The surface covered by the nanobody lay on a bacterial MaoC/PaaZ C-terminal domain-containing protein, where the end of a helix meets neighbouring strands, loops and the N-terminus. No affinity measurements or experimental structures support what follows; structures and outcomes alike are predictions.

Target sequence: MAELTVGPISRETLQEFASASGDPNPIHVDPAAARAAGMDDVIVHGMFSMAQLGRLLTKSFSQEAIRSFRVSFVAPVPVGAALTCRGRVVDDTKVVLTAALPDGTTVARGEALIDTQEGTRRNRVREG

Starting nanobody: QVQLQESGGGLVQAGGSLRLSCAASGSTLRLYEVGWYRQAPGKEREQVAGINPNGYAKYADSVKGRFTISRDNDTVYLQMNSLKPEDTAVYYCAASRDFFGGGEHEYDYWGQGTQVTVSS

Folding the sequences together gives this model.
Amino acid sequence: MAELTVGPISRETLQEFASASGDPNPIHVDPAAARAAGMDDVIVHGMFSMAQLGRLLTKSFSQEAIRSFRVSFVAPVPVGAALTCRGRVVDDTKVVLTAALPDGTTVARGEALIDTQEGTRRNRVREG
Amino acid sequence: QVQLQESGGGLVQAGGSLRLSCAASGSTLRLYEVGWYRQAPGKEREQVAGINPNGYAKYADSVKGRFTISRDNDTVYLQMNSLKPEDTAVYYCAASRDFFGGGEHEYDYWGQGTQVTVSS
Repeated sequence: MAELTVGPISRETLQEFASASGDPNPIHVDPAAARAAGMDDVIVHGMFSMAQLGRLLTKSFSQEAIRSFRVSFVAPVPVGAALTCRGRVVDDTKVVLTAALPDGTTVARGEALIDTQEGTRRNRVREG
Repeated sequence: QVQLQESGGGLVQAGGSLRLSCAASGSTLRLYEVGWYRQAPGKEREQVAGINPNGYAKYADSVKGRFTISRDNDTVYLQMNSLKPEDTAVYYCAASRDFFGGGEHEYDYWGQGTQVTVSS
């Protein structure tokens, strides 16, 4: 079993994501704008990181079981970085997720509440 | 504080089948990734199968097509078909709080093991 790894995240990927997401912020696609904002280069969208955590979650749990999902963005993700996404069970209904850089720096944290599934709980077919 | 219990081990002739079960006492395995490991005398412990909460399964090459991992509610199973003498080992179930758990050092909870012996 392996962690979910994404990237390295290319400038082309950032341009495609900016177009698909409709995020107009130039810090993700224009290096001069990113440097003017105090960054070394363009940075990855927070929503991109959230999408990767969402993919990890839906690989592990059915979409119907996921009652809530929220993400906090805690550090920028530089262009060219890889992300390692991990999820961890914290109790019978709650999981936490992290996305991290190769050096271990956490860049996003997520939480999800999972409905415990026991097969068909409300079986509309009505058993006799 | 999950305590795991394996059952279903035993002696079987080559070509036979066994079904192992893994359950947690006082708790549920529903959110956990669960793996089956085995260790033969003089060999390192190896993962033979793993299953995530959504039912996605992975297998070691040595058991593909013969072993099937599955789960329902709070129990994880390993169906072992077409058994060979080289499948003789102590089989352990293990559970990880991490999704897509890795090798043995990433598993938080381990059972005591159940012996499987395949006679030729």

Numbering is sequential along each chain and follows no antibody scheme. Each round edited the best nanobody so far, called the reference.

Round 1 made N54F in CDR2, where the asparagine lay against target S60 and F61 and hydrogen-bonded to the backbone of S60 and S62. Upon this edit, the complex was predicted to form less readily. No reliable binding geometry emerged, perhaps because a rigid ring was too bulky for the end of the helix.

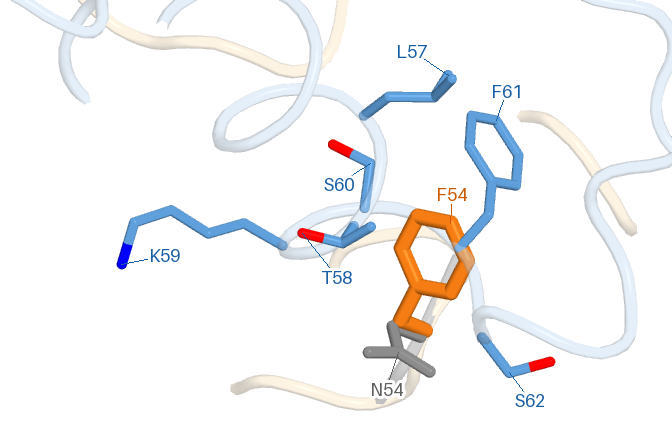
N54F beside target S60, F61 and S62, with the old side chain gray, the new one orange and target residues blue. Throughout, dashed lines are the polar contacts of just the one model drawn; the description keeps to bonds found in a majority of the models.

Round 2 combined L31N in CDR1 with R97K in CDR3. L31 sat among target F61, V89, D92, T93 and I114, while R97 lay against the like-charged target R88 and paired its backbone with that of V89. Judged against the reference, the variant's modelled hold was looser, and its placement was uncertain. A polar amide probably suited the leucine's largely hydrophobic site poorly, though the two edits were not separated.

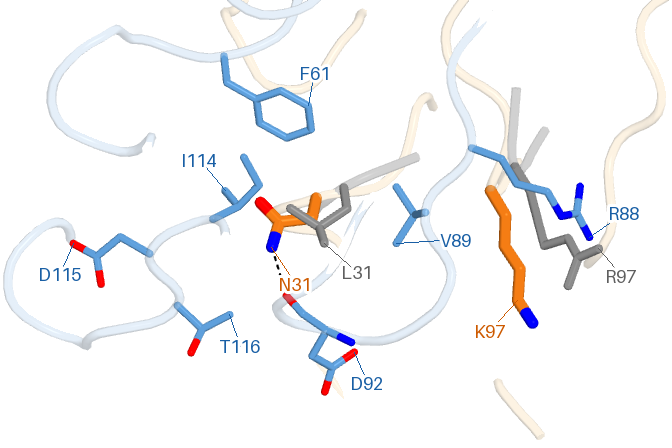
L31N and R97K with target F61, R88, V89 and I114.

Round 3 introduced F99E in CDR3. The phenylalanine contacted target L56, S60, F61, G87, R88, V95 and L97, with a backbone hydrogen bond to G87. The result was a large decline in predicted binding, with no dependable pose. The likely cause was the cost of burying a carboxylate in a mostly nonpolar pocket.

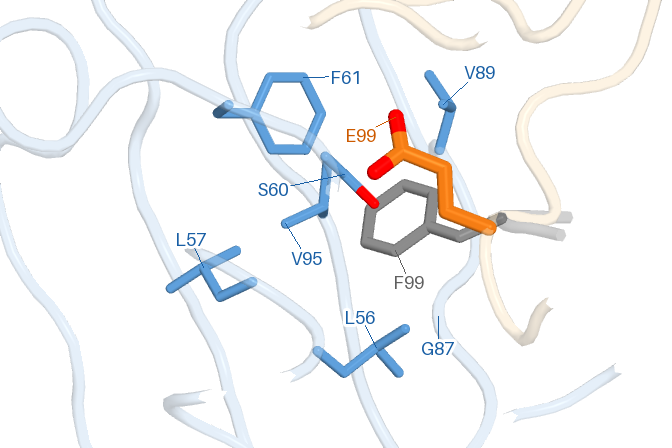
F99E with target L56, F61, G87 and V95.

Round 4 tested R30K in CDR1, where the arginine rested on target T116 and Q117. After the edit, the computed complex formed about as readily, and the starting design remained the reference. The lysine only grazed T116, while binder S27 gained a hydrogen bond to target D92. The arginine's contacts therefore seemed minor or easily offset.

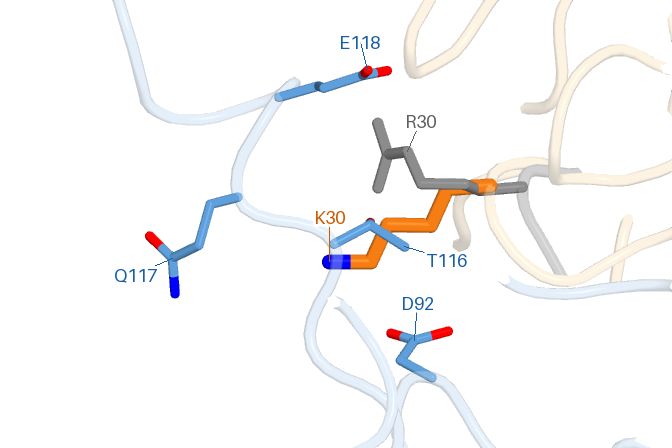
R30K with target D92, T116 and Q117.

Round 5 paired N52D in CDR2 with E106D in CDR3. N52 hydrogen-bonded to the backbone of target K59, whereas E106 had no lasting contact. Against the reference, the predicted hold was firmer, and both edits were carried forward. D52 merely brushed target M1 and D106 found no partner, but the nanobody shifted. Binder S27 and N73 gained hydrogen bonds to target D92 and the T116 backbone, respectively; L31 reached target V95, and F100 left target K59. The benefit may have come from this repositioning, and could not be assigned to either edit.

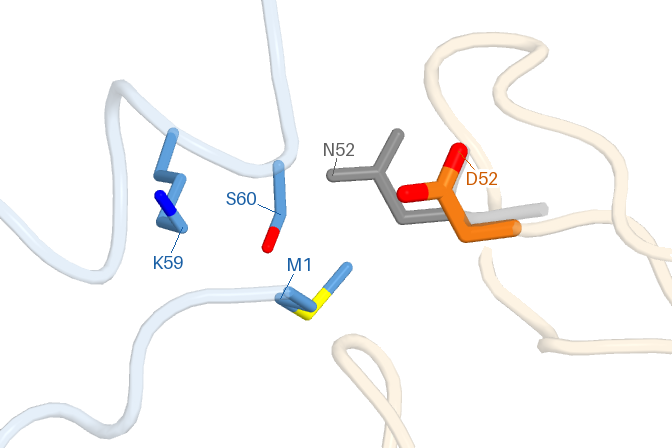
N52D with target M1, K59 and S60.

Round 6 made Y32V in CDR1 together with F99N. Y32 leaned on target V89, and F99 now contacted target S60, F61, G87, R88, V89 and V95. What followed was a steep decline in predicted binding, and the variant could not be placed with confidence. As with glutamate, a polar group at position 99 was the probable liability, although shrinking residue 32 may have contributed.

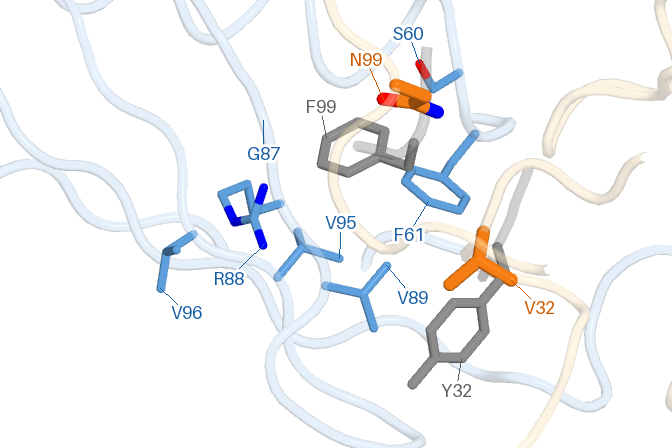
Y32V and F99N with target F61, G87, V89 and V95.

Round 7 applied F99L alone, replacing the ring that lay between target F61 and the strand carrying G87 to V89. Upon this edit, the complex was predicted to form more readily, and the variant became the reference. Leucine kept the contacts with target S60, F61, G87 and V95 and the backbone bond, but gave up R88 and V89. Binder F100 exchanged target R86 for K59, and L31 lost target V95. The pocket apparently needed a hydrophobic occupant but no aromatic ring, and the smaller side chain may have fitted more easily.

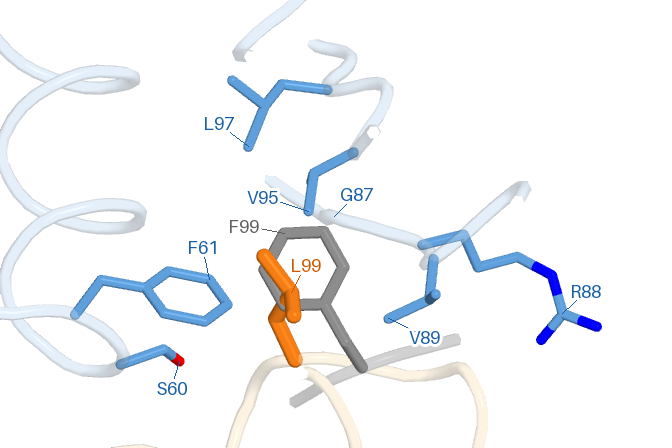
F99L with target S60, F61, G87 and V95.

Round 8 changed the flanking CDR3 residues through D98H and F100A. D98 formed a salt bridge with target R88, and F100 covered target M1, A2, E3, L56 and K59. Relative to the reference, the modelled hold was far looser, and no trustworthy arrangement was found. Removing a charge pair and a broad nonpolar contact together plausibly explained this, though their shares were unknown.

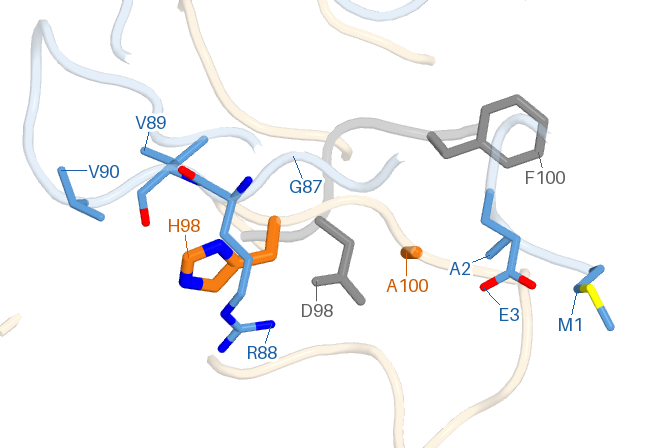
D98H and F100A with target M1, A2, E3 and R88.

Round 9 combined L31M and F100Y. L31 touched target F61, V89, D92, T93, K94 and I114, while F100 bridged the target's N-terminus and helix. The pair brought no appreciable shift in predicted binding and was not kept. Methionine reproduced the leucine's contacts, consistent with a site that accepts flexible nonpolar chains. Tyrosine only skimmed target A2, L56, K59 and S60, a loss possibly balanced by binder L99 reaching target L56 and L57, and H105 reaching target A2.

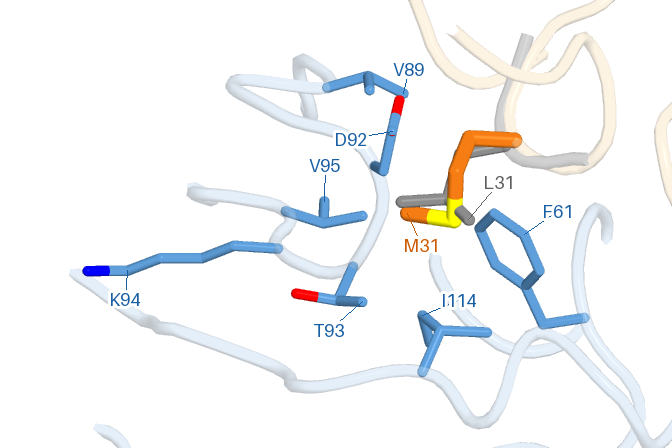
L31M with target F61, V89, K94 and I114.

Round 10 tested L31F with G55R. The leucine occupied its site by target F61, V89 and I114, and G55 in CDR2 made no persistent contact. With these edits, the computed complex formed far less readily and had no well-defined pose. The ring may have overfilled the site, but replacing a loop glycine with arginine could also have disturbed CDR2.

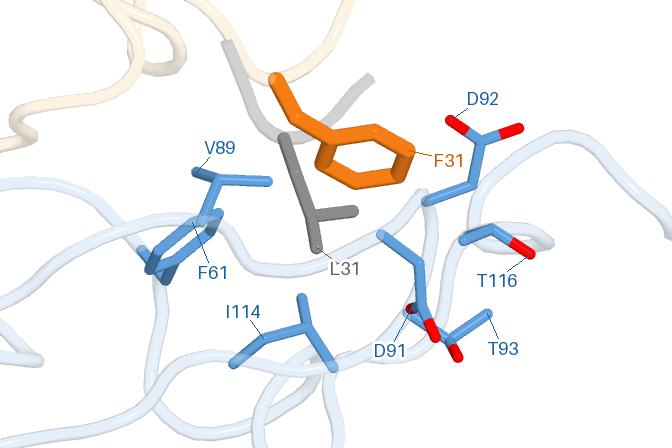
L31F with target F61, V89, D92 and I114.

Round 11 introduced N54L and G101P. N54 lay on target S60 and F61, with a backbone hydrogen bond to S60, while G101 in CDR3 had no stable partner. Compared with the reference, the expected hold was firmer, and both edits were adopted. Leucine spread across target S60, F61 and S62 without the backbone bond, proline lightly touched target A2, and binder N73 lost its bond to target T116. Better packing at the helix end or a stiffer CDR3 could have been responsible.

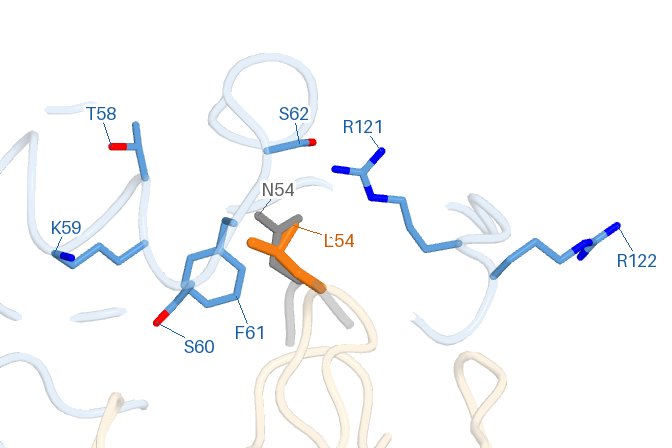
N54L with target S60, F61 and S62.

Round 12 made D52F and K58R in CDR2. D52 just reached target K59, and binder K58 had no regular contact. The outcome was a decline in predicted binding. Neither new side chain engaged the target; binder D98 gained a salt bridge to target R86, and R97 lost its packing against target R88. These changes did not clearly explain the result.

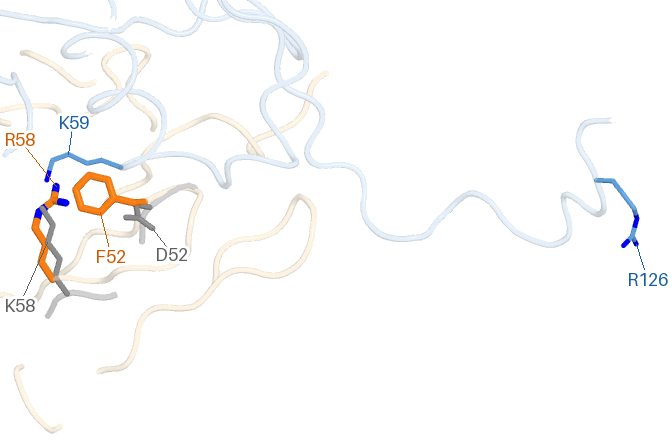
D52F and K58R with target K59 and R126.

Round 13 joined Y32L to the reversion L54N. Y32 rested on target V89, and L54 on target S60, F61 and S62. Upon these edits, the complex was predicted to form about as readily, so the reference stood. L32 kept the V89 contact, which binder R97 now shared, and N54 recovered its hydrogen bonds to the target backbone. This suggested that residue 32 need not be aromatic, and that hydrogen bonding at 54 could sometimes replace leucine's packing.

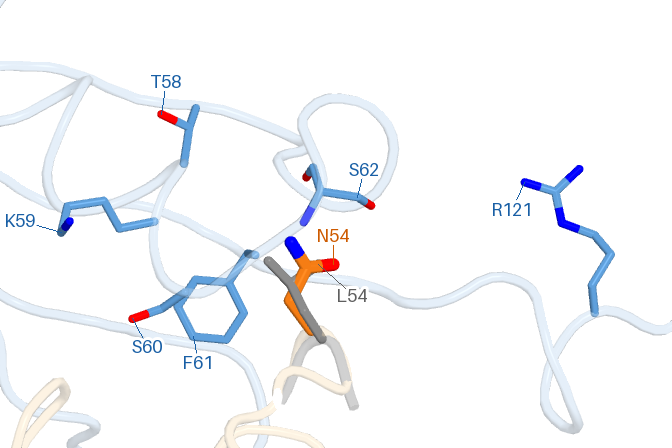
L54N with target S60, F61 and S62.

Round 14 combined F100I and G102S in CDR3. F100 contacted target A2, L56 and K59, while G102 grazed target M1 and A2. Judged against the reference, the modelled hold was firmer, and the variant took its place. Isoleucine kept the ring's contacts and added target E3 and L4, and serine hydrogen-bonded to the backbone of target M1. Binder D98 gained a salt bridge with target R86, while P53 and L99 reached target S60 and L57, respectively. Together, the edits appeared to seat CDR3 more closely against the target's N-terminus.

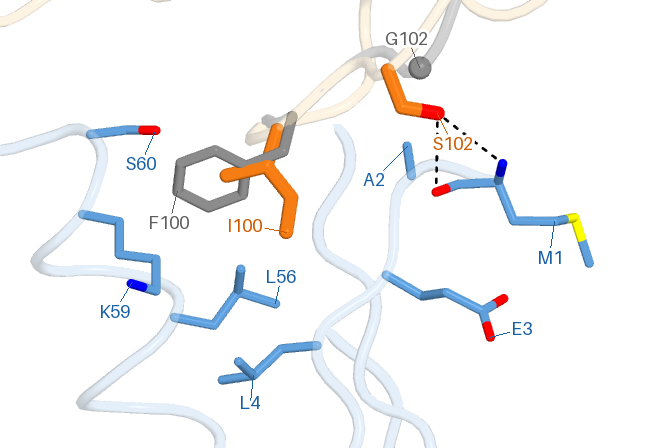
F100I and G102S with target M1 to L4, L56 and K59.

Round 15 tested E33D in CDR1 with the reversion D52N. E33 had no sustained contact, and D52 lightly touched target K59. The pair produced essentially no shift in predicted binding and was set aside. D33 stayed unengaged, N52 regained its bond to the K59 backbone, and binder L99 lost contact with target S60. A negative charge at 52 thus seemed dispensable in this setting.

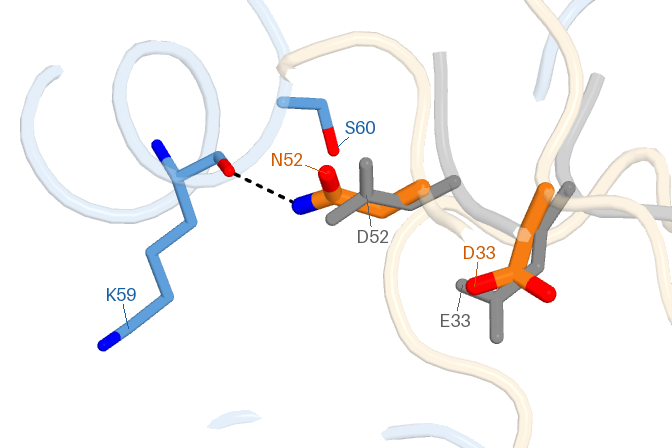
E33D and D52N with target K59 and S60.

Round 16 paired E33D with L54N, altering the unengaged glutamate and the leucine lying on target S60, F61 and S62. Upon these edits, the computed complex formed far less readily, with no reliable placement. Each edit had been tolerated alongside a different partner, so their effects appeared to depend on context; the contacts offered no explanation.

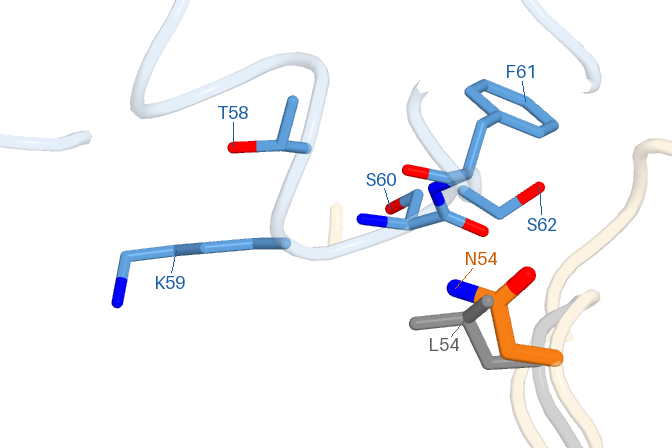
L54N with target K59, S60, F61 and S62.

The best design was that of round 14, carrying N52D, N54L, F99L, F100I, G101P, G102S and E106D. Its interface was modelled with confidence, and it was predicted to bind far better than the start.

Final nanobody: QVQLQESGGGLVQAGGSLRLSCAASGSTLRLYEVGWYRQAPGKEREQVAGIDPLGYAKYADSVKGRFTISRDNDTVYLQMNSLKPEDTAVYYCAASRDLIPSGEHDYDYWGQGTQVTVSS

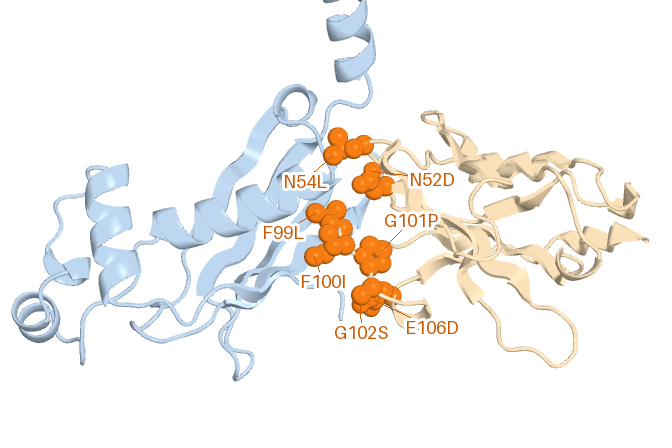
The final complex, with the target pale blue, the binder pale orange and side chains that differ from the start as orange spheres.

Overall, the predictions favored medium-sized aliphatic side chains at the main anchors: binder L31 against target F61, V89 and I114; L99 in the pocket between helix and strands; I100 between the N-terminus and helix; and, less decisively, L54 at the helix end. Of these, only L99 was shown to help by a single edit. Around them, the favored design used polar contacts: binder D98 paired with target R86 and R88, D108 with target R88, S102 with the target M1 backbone, and the CDR3 backbone with target G87 and V89. The clearest thing to avoid was a charged or polar residue at 99. The predictions also disfavored phenylalanine at 54 and, on the evidence of paired edits, asparagine or phenylalanine at 31, the joint loss of the acid at 98 and the bulk at 100, and E33D combined with L54N.